# Minibinder interactions with ribonuclease P protein

The target is the ribonuclease P protein component from Actinomycetaceae.

Target sequence: MLPAVNRLRKSGEFARTIRHGRRSGNSLVVVYFDVEDIIDEADLCTKVGFVVGKKVGNSVIRHTVARKLRHVTRELLPNMKPGTVVVRANPDAAHATSQELLTALTNGLKRSRALNAEQP

Starting binder sequence: QNGLSPEELLEAMLLNLEKDEAEELFEEALRDGVTPEKIMRIIEDEEDPEMYAAIFEKVLARQ

Folding the sequences together gives this model.
């Protein structure tokens, strides 16, 4: 599980992020990023949620994909901008390794402008 | 619409929430028109269906 402060917990936030967020897709994932006007500095963090639908596979496959996505997202969190992120798995994610998901997610986050430009 | 059906949203949220957050999620799914039968089928597909069923029964009792 991601840390509690980094989990997208409200269905309305999922819907808003998908509807209004900057969208970036590739063969493995679609990334939506919505920068939030955070009212309180205590909420200056990134909240991430995952959508792994039935097109990806059965329950075992869907939980496996979600676990891999959470794992690789945890490595990326320190470099993500405050706001909400929804990561939707495409059906091909069922066959992807954690490293392939990391690469696809990193690229999707960059294109949706969810990563900080800082770095090195 | 938000690009997810109410059923898809329920399924997604169960992957993202802790078990103690499921009660509010089920209430929301009912408000969005997901039938109790569909919610139970989704619960049966989870890793701990007995626990989710107990939570859902509490939600139904309050409807």

All structures and binding effects are computed predictions, not measurements.

## Helices 1 and 3 and nearby loops

Round 1 changes binder Asp45 to Glu, and predicted affinity about matches that of the parent, the best design so far. Both acids, in helix 3, form a salt bridge with target Arg62 and a backbone hydrogen bond to Ser59, so the extra length appears tolerated. The parent keeps Asp45.

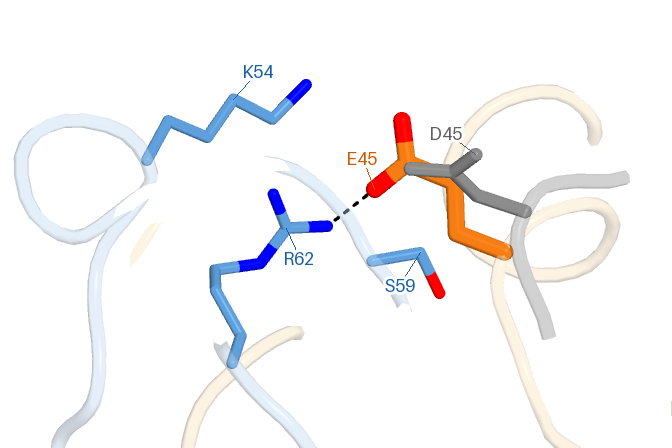
Asp45 to Glu near target Lys54, Ser59 and Arg62, with the old side chain gray, the new one orange and target residues blue. These views use one predicted model apiece and draw its polar contacts as dashes; the text follows the consensus of the predictions, so the two can differ.

Round 2 considers Leu4 to Arg with Glu11 to Phe, and predicted affinity falls sharply. In the parent, loop residue Leu4 lies against target Ile18 and Val51, while Glu11 in helix 1 pairs with target Lys54. The variant cannot be placed reliably; charge at a hydrophobic patch and a lost ion pair are both plausible causes.

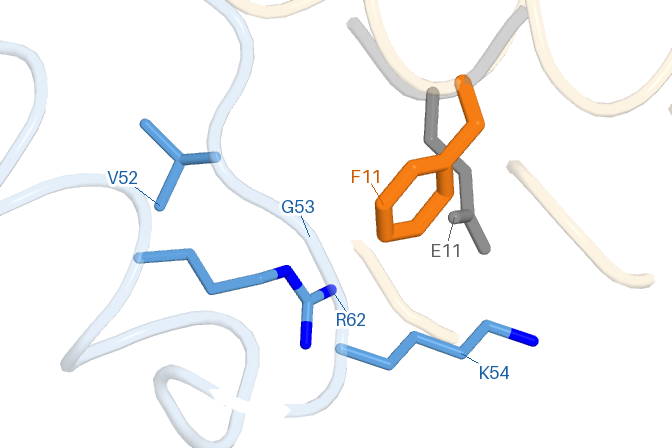
Glu11 to Phe near target Val52, Gly53, Lys54 and Arg62.

Round 3 combines Leu15 to Glu with Glu18 to Asp, a pairing predicted to destabilize binding. Leu15 in helix 1 contacts target Val52, His63 and Ala66, and loop residue Glu18 pairs with target Arg7. The new pose is uncertain, but an acid may suit that largely nonpolar site poorly, and Asp has less reach.

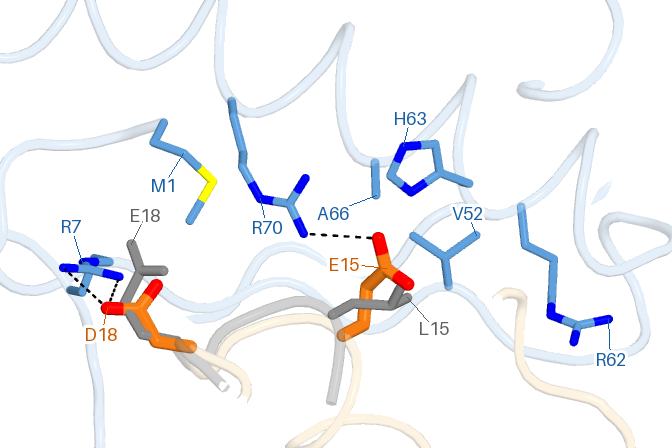
Leu15 to Glu and Glu18 to Asp near target Met1, Arg7, Val52, Arg62, His63, Ala66 and Arg70.

Introducing Leu4 to Phe and Glu18 to Phe in round 4 greatly lowers predicted binding. No dependable pose emerges. A ring may crowd target Ile18 and Val51, and Phe18 cannot keep the salt bridge to target Arg7.

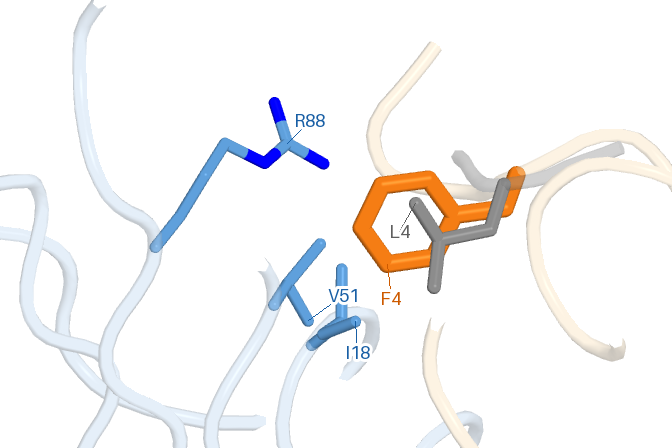
Leu4 to Phe near target Ile18, Val51 and Arg88.

## The N-terminal loop and the end of helix 1

The round 5 variant, Asn2 to Asp, has increased predicted affinity and becomes the parent. Asn2 only grazes target Ala15, Ile18 and Arg19. Asp2 forms a salt bridge with target Arg23, rests against and hydrogen-bonds to Tyr32, and makes a backbone hydrogen bond to Arg88. The added charge probably anchors the loop to these basic strands.

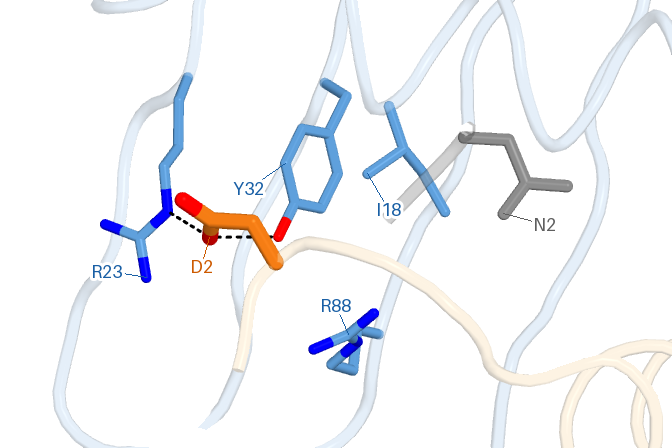
Asn2 to Asp near target Ile18, Arg23, Tyr32 and Arg88, with the old binder laid onto the new pose.

With Asn16 to Phe and Glu18 to Trp in round 6, predicted affinity is much lower. Asn16 in helix 1 nestles against target Phe14, Gly49 and Phe50 and hydrogen-bonds to the Phe50 backbone. The variant has no trustworthy pose, but Phe cannot supply that bond, nor Trp the salt bridge to target Arg7.

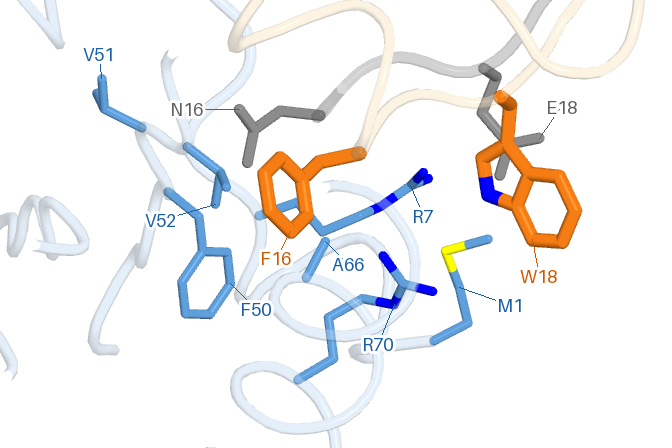
Asn16 to Phe and Glu18 to Trp near target Met1, Arg7, Phe50, Val51, Val52, Ala66 and Arg70.

Round 7 pairs Glu11 to Gln with Leu15 to Lys, and the predicted effect is destabilizing. Neutral Gln11 loses the salt bridge to target Lys54, while Lys15 leaves target Val52 and His63 and merely brushes Met1 and Arg70. Binder Asn16 also loses packing against target Phe14 and Phe50. New contacts from binder Leu4 and Ala12 to Phe14 apparently do not compensate.

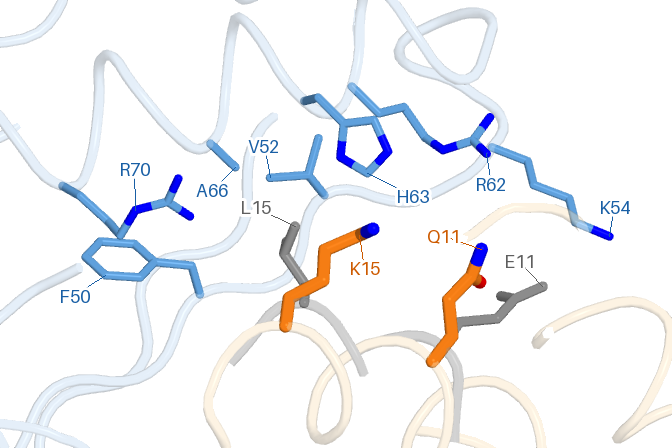
Glu11 to Gln and Leu15 to Lys near target Phe50, Val52, Lys54, Arg62, His63, Ala66 and Arg70.

## The Phe14 patch and the target's basic surfaces

Introducing Gln1 to Glu and Leu9 to Ile in round 8 lowers predicted binding. Neither residue at position 1 engages the target steadily. Leu9 in helix 1 touches target Ser11 and Phe14, whereas Ile9 keeps only Ser11, making it the likelier cause.

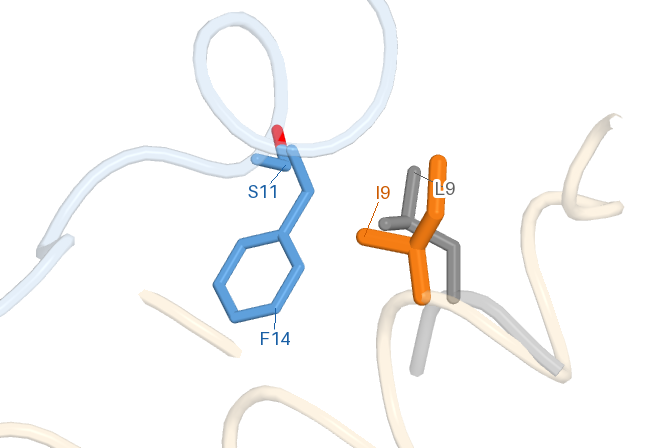
Leu9 to Ile near target Ser11 and Phe14.

The round 9 variant, Leu9 to Val alone, also has decreased predicted affinity. Val9 retains only target Ser11, and binder Asn16 loses its Phe14 contact too. Both Val and Ile branch next to the backbone, which may suit this helical site less well than leucine's shape.

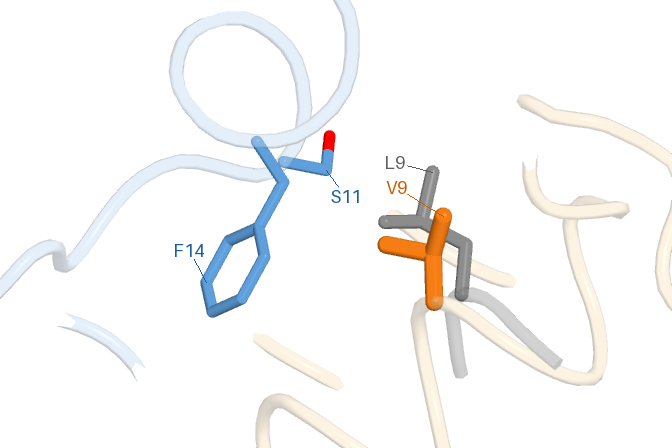
Leu9 to Val near target Ser11 and Phe14.

Round 10 considers Ala12 to Leu with Glu47 to Leu, and predicted affinity drops steeply. Ala12 in helix 1 sits against target Val51, and loop residue Glu47 against target His63. The variant's placement is uncertain; Leu12 may be too large, and Leu47 removes an acid beside a basic helix.

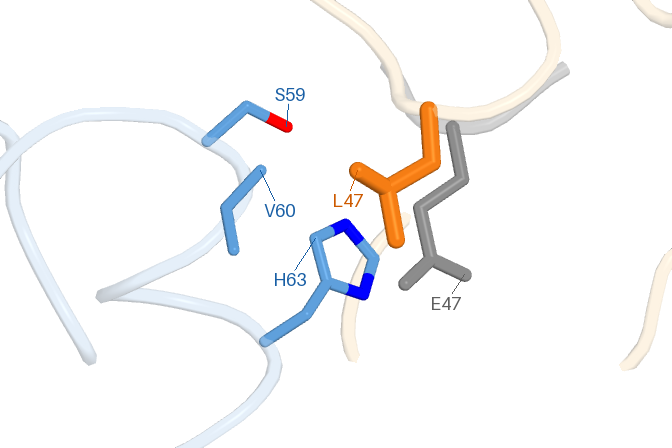
Glu47 to Leu near target Ser59, Val60 and His63.

Round 11 combines Asp45 to Tyr with Glu46 to Thr, which is predicted to weaken binding. Tyr45 keeps the backbone hydrogen bond to target Ser59 but loses the Arg62 salt bridge. Position 46 makes only glancing contact before and after, so the lost ion pair is the more likely explanation.

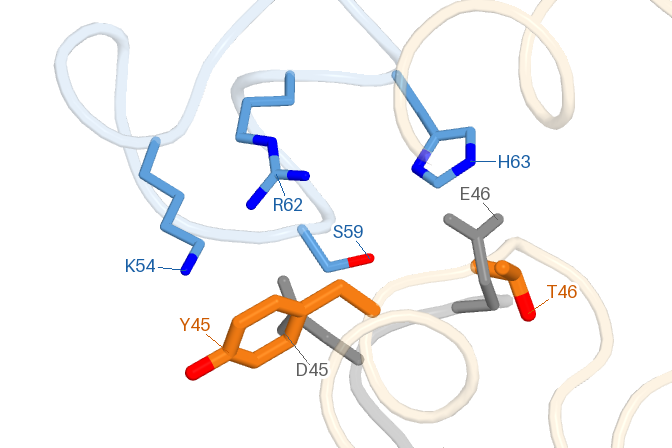
Asp45 to Tyr and Glu46 to Thr near target Lys54, Ser59, Arg62 and His63.

Introducing Glu21 to Leu in round 12 reduces predicted binding. This helix 2 residue trades a salt bridge with target Arg9 for simple packing against it. Binder Asp20 pairs with Arg9 instead, but seems an inadequate substitute.

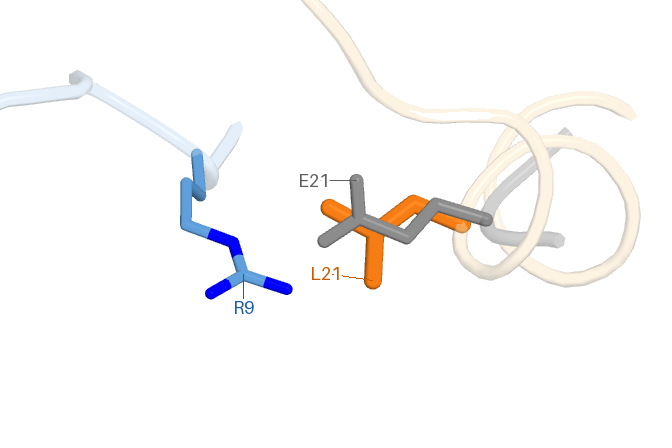
Glu21 to Leu near target Arg9.

## The binder's loops and helical faces

The round 13 variant, Gly3 to Glu, has higher predicted affinity and is carried forward. Gly3 scarcely reaches target Ile18 and Arg88, whereas Glu3 forms a salt bridge with target Arg19. As with Asp2, an acid appears to make use of a loosely engaged loop position.

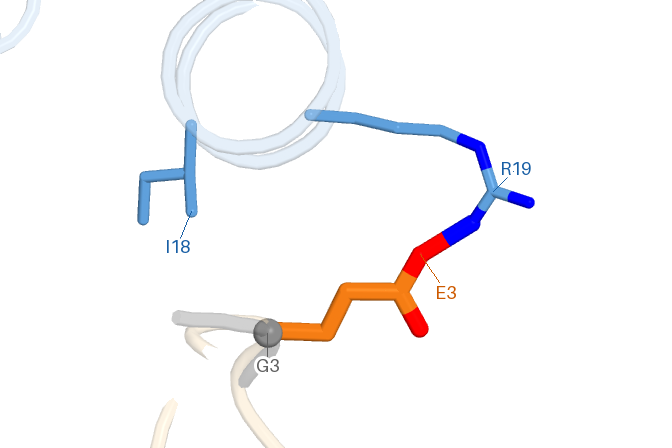
Gly3 to Glu near target Ile18 and Arg19.

With Leu15 to Met and Leu25 to His in round 14, predicted affinity rises, and both changes enter the parent. Met15 keeps the contacts with target Val52 and His63 and adds Arg62 and Ala66, perhaps through its flexibility. His25 in helix 2 skims target Arg9 and Ser11, where Leu25 had no stable contact. The gain cannot be assigned to either change, and it comes despite lost contacts from binder Leu9, Ala12 and Glu21 to target Phe14, Val51 and Arg7, respectively.

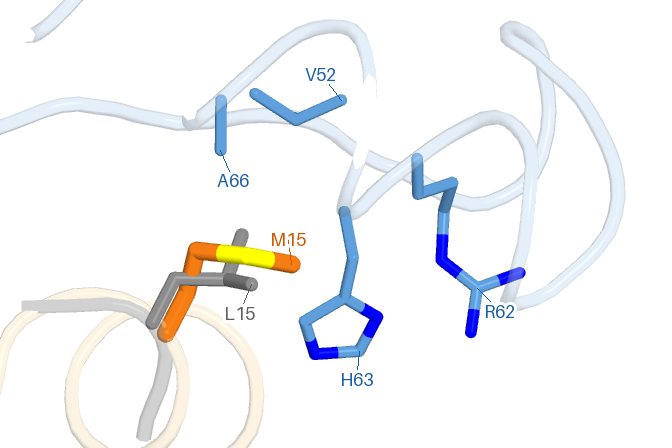
Leu15 to Met near target Val52, Arg62, His63 and Ala66.

Round 15 pairs Glu21 to Trp with Asp45 to Gly, and the predicted effect is strongly destabilizing. Trp21 leans on target Arg9 without a salt bridge. Gly45 keeps the backbone bond to target Ser59 but gives up ion pairs with Lys54 and Arg62. Removing acids from separate basic patches probably compounds the cost.

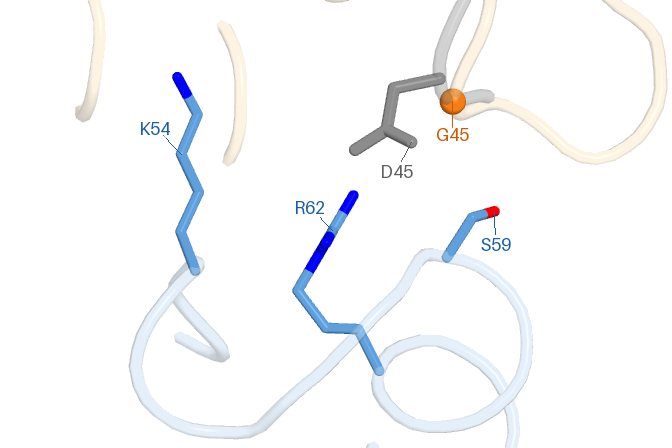
Asp45 to Gly near target Lys54, Ser59 and Arg62.

Introducing Leu17 to Val and Asp45 to Glu in round 16 raises predicted binding, and both are kept. Loop residue Val17 contacts target Arg9 as Leu did, while Glu45 holds target Ser59 and Arg62 but loses Lys54. Elsewhere, binder Glu21 and Glu24 gain salt bridges to target Arg7 and Lys10, and His25 hydrogen-bonds to the Arg9 backbone. Glu45 alone was neutral in an earlier parent, so Val17 may help helix 2 settle, though no variant isolates it.

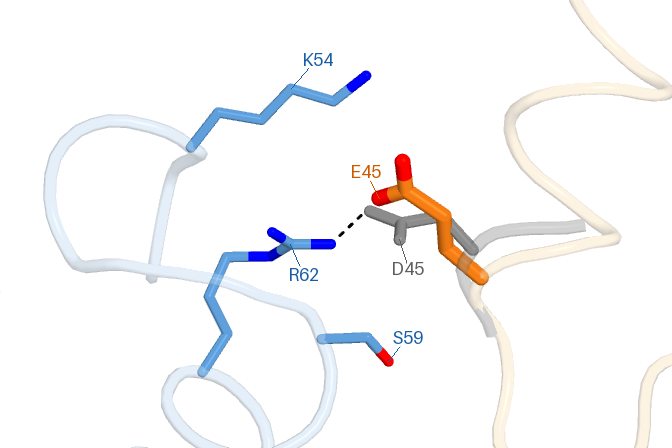
Asp45 to Glu near target Lys54, Ser59 and Arg62.

## The complete interface

The best design comes from round 16 and carries Asp2, Glu3, Met15, Val17, His25 and Glu45. It is predicted to bind far better than the starting binder, with a confidently modelled interface.

Final binder sequence: QDELSPEELLEAMLMNVEKDEAEEHFEEALRDGVTPEKIMRIIEEEEDPEMYAAIFEKVLARQ

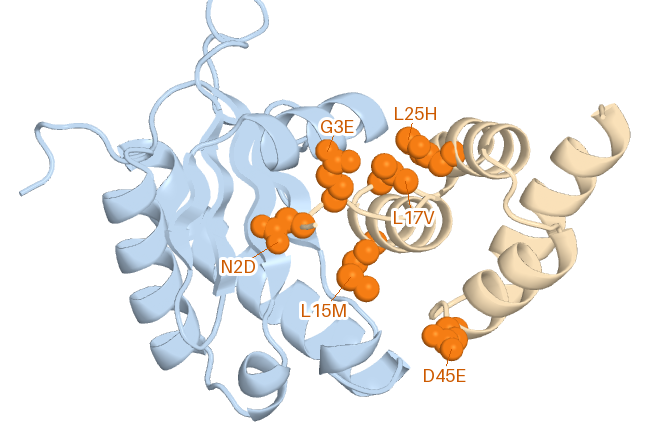
The final complex, with the target pale blue, the binder pale orange and side chains that differ from the start as orange spheres.

The predictions favor a close-fitting helix 1 surrounded by acids. At the center, binder Leu4 meets target Ile18 and Val51, Met13 covers target Arg9 through Ser11 and Phe14, and Met15 lies against target Val52, Arg62, His63 and Ala66. Binder Asn16 supplies a small polar side chain for the target's Phe50 backbone, and position 9 prefers Leu to Ile or Val.

Around this center, binder Asp2 pairs with target Arg23, Glu11 with Lys54, Glu18 with Arg7, Glu21 with Arg7 and Arg9, Glu24 with Lys10, Glu45 with Arg62, and Glu47 with Arg67. Position 45 accepts either acid. Glu3 is also favored, although its salt bridge to target Arg19 is not evident in the final model.

The predictions argue against neutralizing these acids, most directly Glu21. They also disfavor charge at binder positions 4 and 15 and added bulk at 4, 12 and 16, though that evidence comes only from paired changes.